The target was a ketosteroid isomerase-like protein from Cytophagales.

Target sequence: MNKSWLTHLLLACLLALSAPAAAQDATASTQAFFKALLEKDGPALSSVLAGDFYLISFDAQLIDAGTLREAVMAGYVAVERGDLSGLRVRAYGEAAVVTGHWQVKGSIQGQRFDTEVVFSSLCVRQGGSWKVASLQFTPIR

Starting minibinder: QPLHHRRSREEKYREALEQLRRLRREVREEARRNGLSPKEVKAALFAAAFFAQFYYQDQLREDEQQ

Here is the predicted structure of the unmutated complex.
């Protein structure tokens, strides 16, 4: 019996299982982030964001998880409708990048908006779960 | 008076920055009036940047729909 054949089959199975699971878990964590924004769920944000999470803002500031959570919980950022589309994921072992479109309606500091942006979400596996480690929005044109 | 023409991407970006400055002035005024904590001020100043992002995107979408 050729044992090198069996070794190759086992390695292929492990790689195949890891890649699809990582992609699904990273996508789920990104979806949970946007769901938490829509539902104004501070505990859900804390759960899905990495401890060293940052978001790069429009004016090039790095915004930590606590600041983002406070803005949502205080009602400074209020999402009324948020739909994700065109989700794509690329997995790199313990990291993955999820990109897509976010169609969003709501208010920020009392100002109404109804728009669409592209996002990029870097996800990492930490402590047996996948977390969003960084996020950035970019214009559509 | 001449008809209003379409604004360039640069003009839309500058208008978004003006909205950001306006909202940040309002946040600082509220902080003085209501004694907002440093944490609350930081969150509100960030929210203004988030709004400026969406304002800019909304202005870009208006050109595509026309």

All structures and binding effects described here came from computation, not from measurement.

The first variant, Q57K, replaced a glutamine in the binder's second helix that lay against target Pro139 and hydrogen-bonded to the backbone of Ile140. Predicted affinity was far lower than for the starting design, and no reliable pose emerged. Lysine probably could not reproduce the neutral amide's hydrogen bonding.

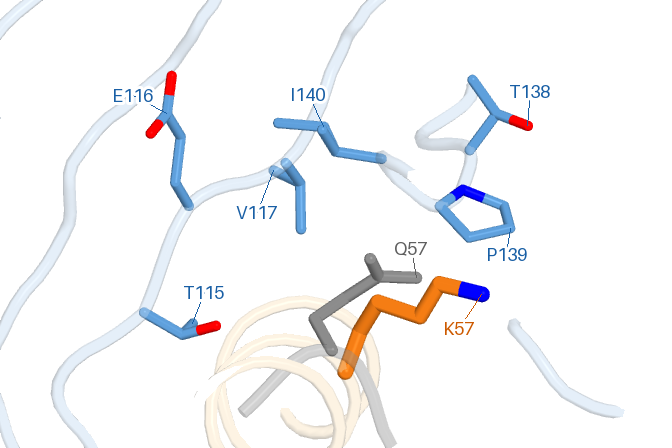
Q57K overlaid on the earlier pose, with the old side chain gray, the new one orange and target residues, including Pro139 and Ile140, blue. Dashes in these pictures mark polar contacts in a single prediction; only those that persist from model to model count as bonds in the text.

R9Q+R22L+A52Q changed binder Arg9, near the like-charged target Arg141; Arg22, which had no steady contact; and Ala52, which touched target Phe58. The calculation disfavored it and left its placement uncertain. Glutamine may have crowded Phe58, but the three effects could not be separated.

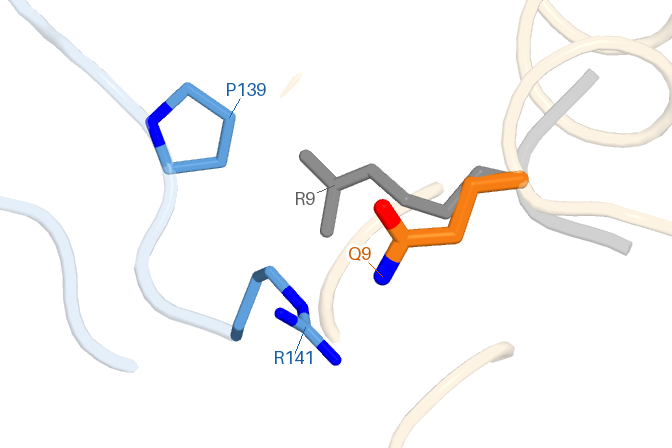
R9Q beside target Pro139 and Arg141.

Y13F removed the hydroxyl from a first-helix tyrosine resting on target Phe58. Predicted affinity was essentially unchanged, and tyrosine was retained. Phenylalanine made the same contact, suggesting that the hydroxyl contributed little.

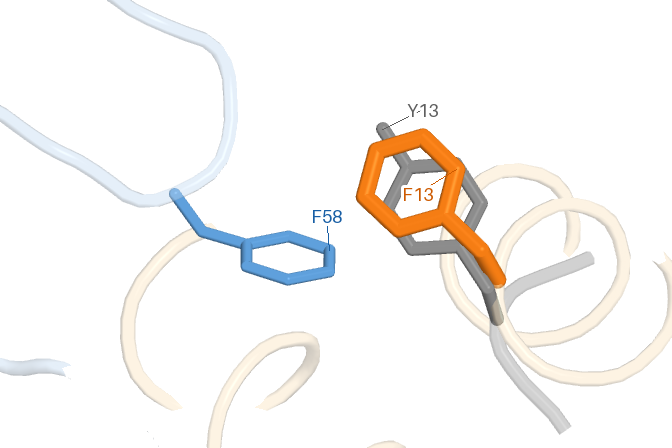
Y13F beside target Phe58.

E40F replaced a second-helix glutamate close to another acid, target Glu70. The variant was predicted to bind more weakly and had no well-defined pose. Removing a repulsion might have been expected to help, so the contacts did not explain this result.

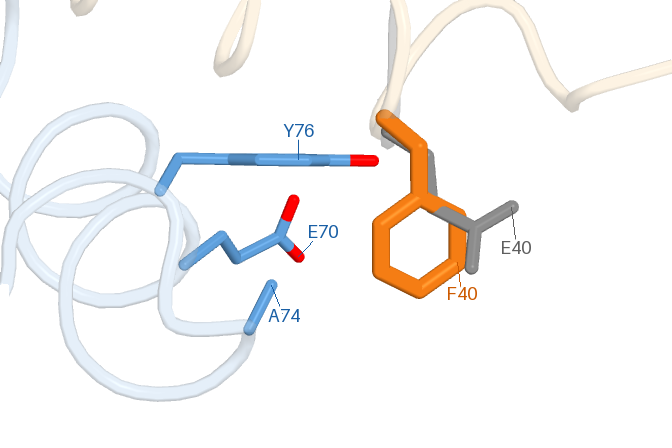
E40F with target Glu70, Ala74 and Tyr76.

L20H+F46W+D58N altered binder Leu20, against target Asp59; Phe46, nestled among target Leu55, Ile63, Thr67, Leu68 and Ala71; and Asp58, which grazed target Asp114 and Thr115. It was strongly disfavored by the calculation, with no dependable placement. Tryptophan may have overfilled that largely hydrophobic site, though either other mutation could have contributed.

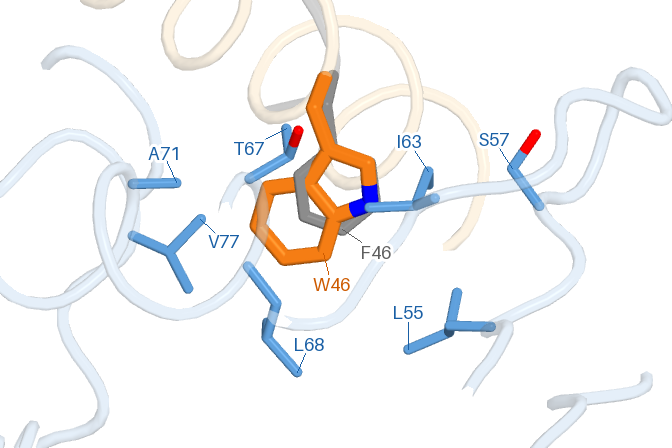
F46W among target Leu55, Ile63, Thr67, Leu68 and Ala71.

Binder Phe54, on the second helix, contacted target Val104, Ile108, Phe113, Thr115 and Val117. F54H was predicted to weaken binding greatly. Its new contacts were uncertain, but a smaller, polar ring would plausibly be a poor match for this greasy stretch of sheet.

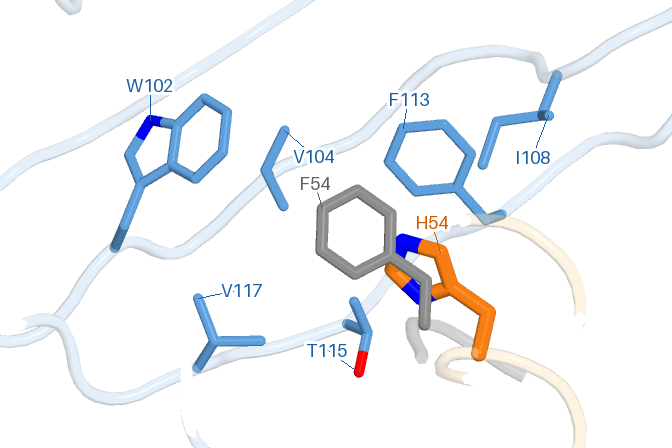
F54H among target Val104, Ile108, Phe113 and Val117.

K12A+L20P+A44E changed binder Lys12, which had no consistent partner, along with Leu20 and Ala44, which touched target Asp59 and Tyr76 respectively. Predicted affinity was lower, and the pose was unresolved. Proline could have disrupted the first helix, or glutamate could have fitted poorly against the target's ring.

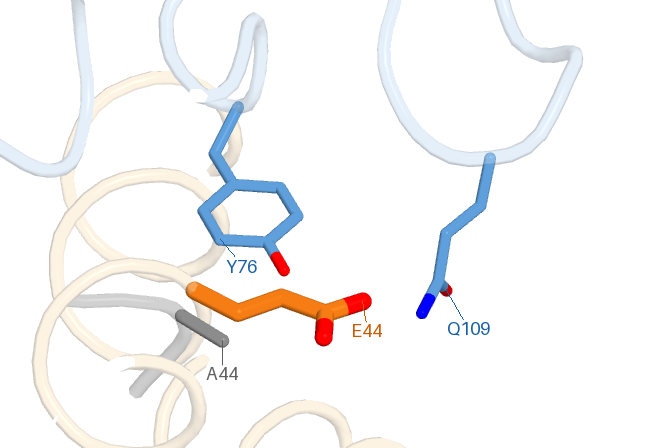
A44E with target Tyr76 and Gln109.

K12E reversed the charge of that same first-helix lysine, which lacked a steady target contact. The calculation disfavored the mutation and gave no trustworthy pose. The starting contacts offered no explanation.

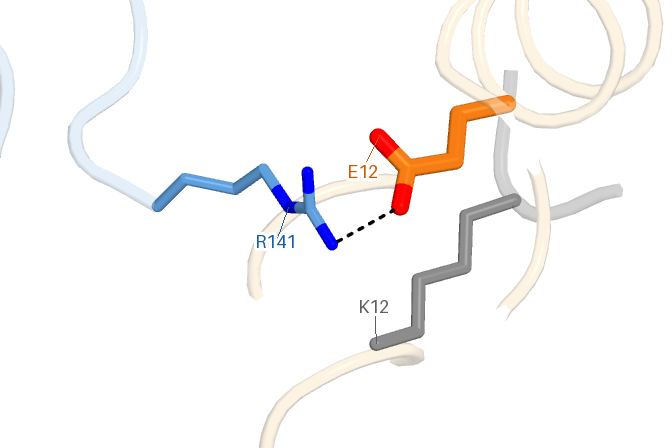
K12E with target Arg141.

R24M+A49M+L60A replaced binder Arg24, salt-bridged to target Asp59; Ala49, which brushed target Ser57, Phe58 and Asp59; and Leu60, which leaned on target Pro139. This variant was predicted to bind far more weakly and could not be placed with confidence. A lost ion pair, crowding at position 49 and reduced packing were all possible causes.

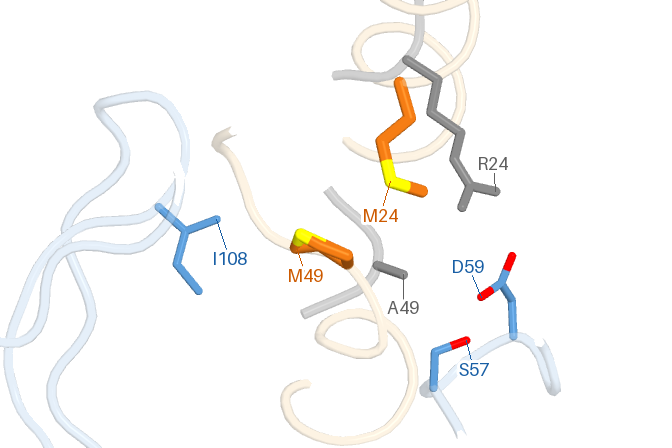
A49M and R24M overlaid on the earlier pose, with target Ser57, Asp59 and Ile108.

D63I changed an aspartate near the binder's C-terminus that made no lasting contact with the target. Predicted affinity was lower. The binding mode became uncertain, for reasons the contacts did not reveal.

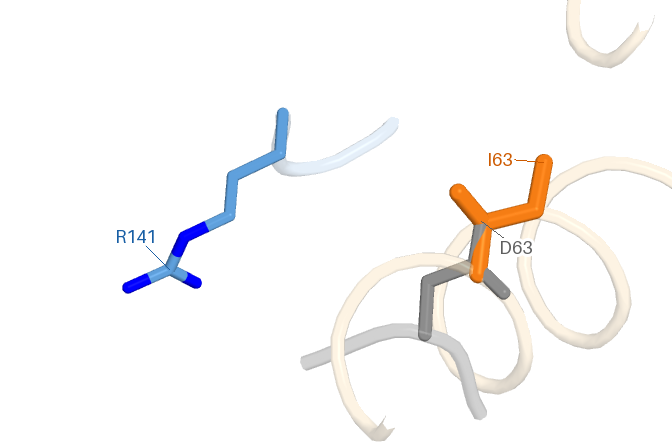
D63I with target Arg141.

L36F+F51L+D58P involved the binder's loop residue Leu36, which skimmed target Tyr76; Phe51, against target Ile108 and Gln111; and Asp58, at the edge of target Asp114 and Thr115. The calculation strongly disfavored it, leaving the starting design as the running best. No convincing pose emerged; proline may have distorted the second helix, and leucine may have covered less surface than the ring.

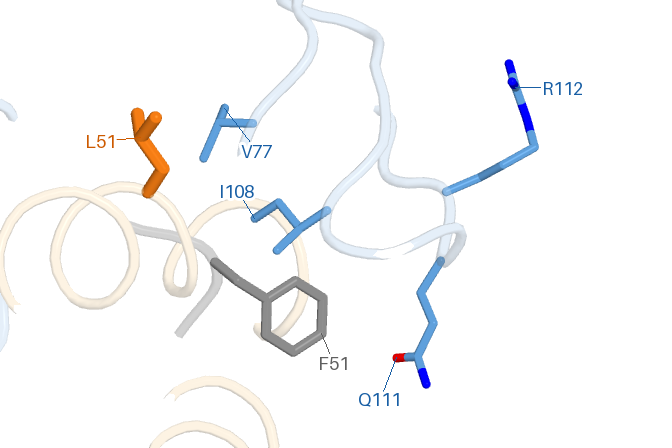
F51L with target Val77, Ile108, Gln111 and Arg112.

Q53L replaced a second-helix glutamine lying against target Phe58 and Phe137. The variant was predicted to bind far more tightly and became the running best. Leucine kept both aromatic contacts and also reached target Val117, Thr138 and Pro139, while binder Arg9 gained a hydrogen bond to the backbone of target Arg141. A nonpolar side chain probably filled this hydrophobic site without the cost of stripping water from an amide.

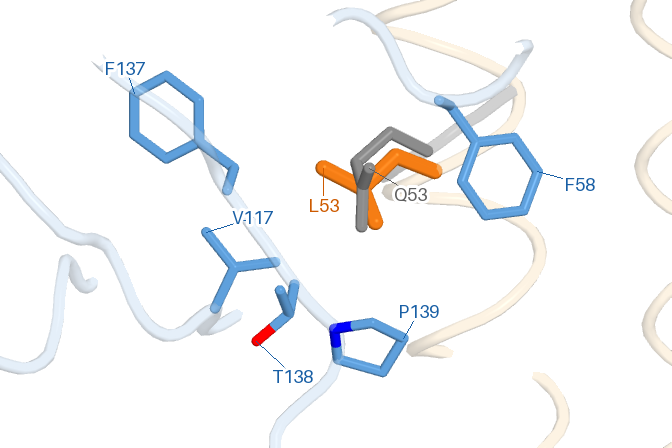
Q53L among target Phe58, Val117, Phe137, Thr138 and Pro139.

On that background, R24E+F50L+Q59L changed binder Arg24, paired with target Asp59; Phe50, then touching target Val77, Trp102, Ile108 and Phe137; and Gln59, which had no regular partner. The combination was favored by the calculation, and all three mutations passed into the running best. Binder Leu50 kept the ring's contacts except Trp102, Glu24 faced the like charge of target Asp59, and Leu59 found no steady contact. Binder Phe46 also lost touch with target Ser57 and Thr67. These changes did not account for the gain. Leucine's preference for helices might have helped, but no single mutation could be credited.

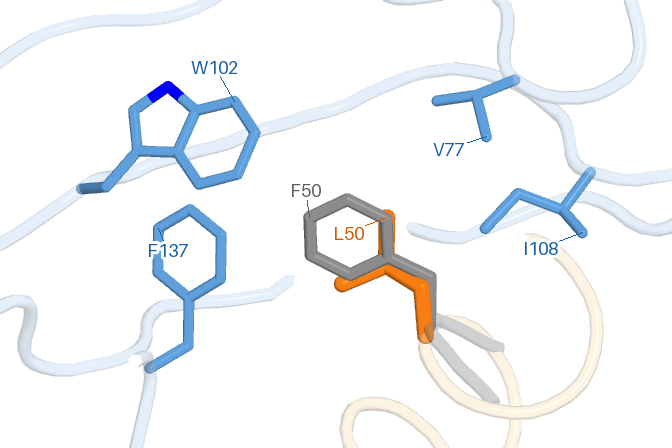
F50L among target Val77, Trp102, Ile108 and Phe137.

E40Y+A47H+F54W enlarged three binder residues: Glu40, near target Glu70; Ala47, against target Tyr76; and Phe54, on the sheet around target Val104 and Phe113. Predicted affinity was much lower than for the running best, and the pose was ill defined. The added bulk may have kept the second helix from seating, though the responsible position was unclear.

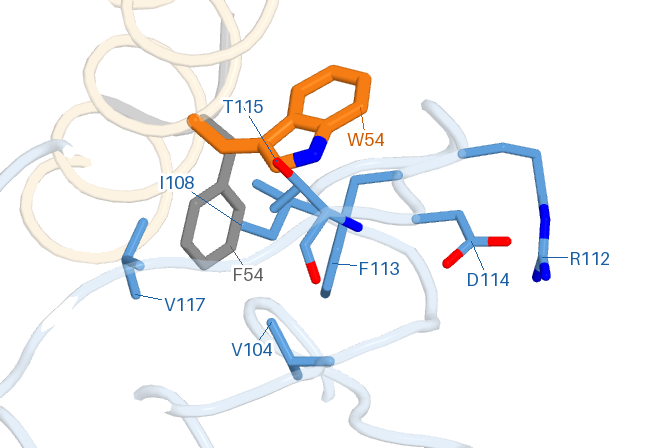
F54W overlaid on the earlier pose, with target Val104, Ile108, Phe113 and Val117.

L36F+L53I+D58S changed binder Leu36, in glancing contact with target Tyr76; Leu53, in the site around target Phe58 and Phe137; and Asp58, by then hydrogen-bonded to target Thr115. Together they were predicted to weaken binding sharply. Binder Ile53 kept target Phe58 and Thr138 but lost Val117, Phe137 and Pro139. Binder Ser58 lost the hydrogen bond, and Phe36 still only brushed the target. Elsewhere, binder Leu17 met target Phe58, and binder Lys42 and Phe46 met target Thr67. Isoleucine, branching nearer the backbone, may have had the wrong shape, but the missing hydrogen bond could also have mattered.

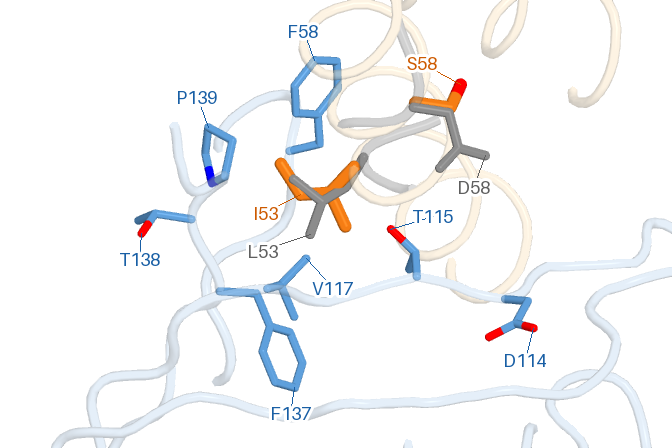
L53I and D58S with target Phe58, Thr115, Val117, Phe137 and Pro139.

F51Y added a hydroxyl to the binder ring lying against target Ile108 and Gln111. Predicted affinity stayed about the same, and the mutation was not carried forward. Tyrosine preserved both contacts, so the site apparently had room for a hydroxyl but little use for one.

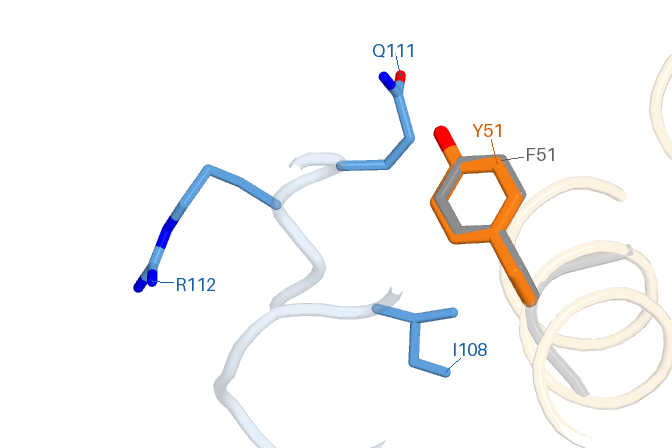
F51Y with target Ile108, Gln111 and Arg112.

The best design overall carried R24E+F50L+Q53L+Q59L. It had a confidently modelled interface and was predicted to bind far more tightly than the start.

Final sequence: QPLHHRRSREEKYREALEQLRRLEREVREEARRNGLSPKEVKAALFAAALFALFYYQDLLREDEQQ

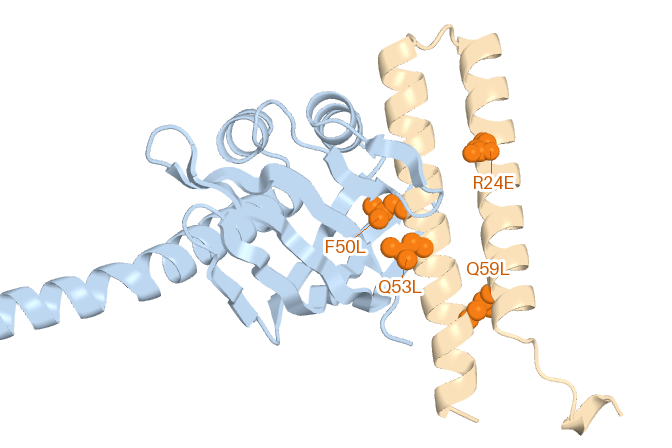
The final complex, with the target pale blue, the binder pale orange and side chains differing from the start as orange spheres.

The predictions favored a binder whose second helix presented a hydrophobic face of Phe46, Leu50, Phe51, Leu53 and Phe54. The clearest preferences were leucine over glutamine at position 53 and phenylalanine over histidine at 54, while either phenylalanine or tyrosine served at 13 and 51. Alanines at binder positions 44, 47 and 52 sat against the target's Tyr76 and Phe58 rings. Beside this core, binder Gln57 hydrogen-bonded to the target backbone and Asp58 to target Thr115, whereas the salt bridge to target Asp59 was dispensable in the favored combination.

The calculations argued against lysine at binder position 57 and, less explicably, against K12E, E40F and D63I. They also disfavored variants with helical prolines, tryptophan at 46 or 54, isoleucine at 53, or larger residues in place of interface alanines, although these were seen only alongside other mutations.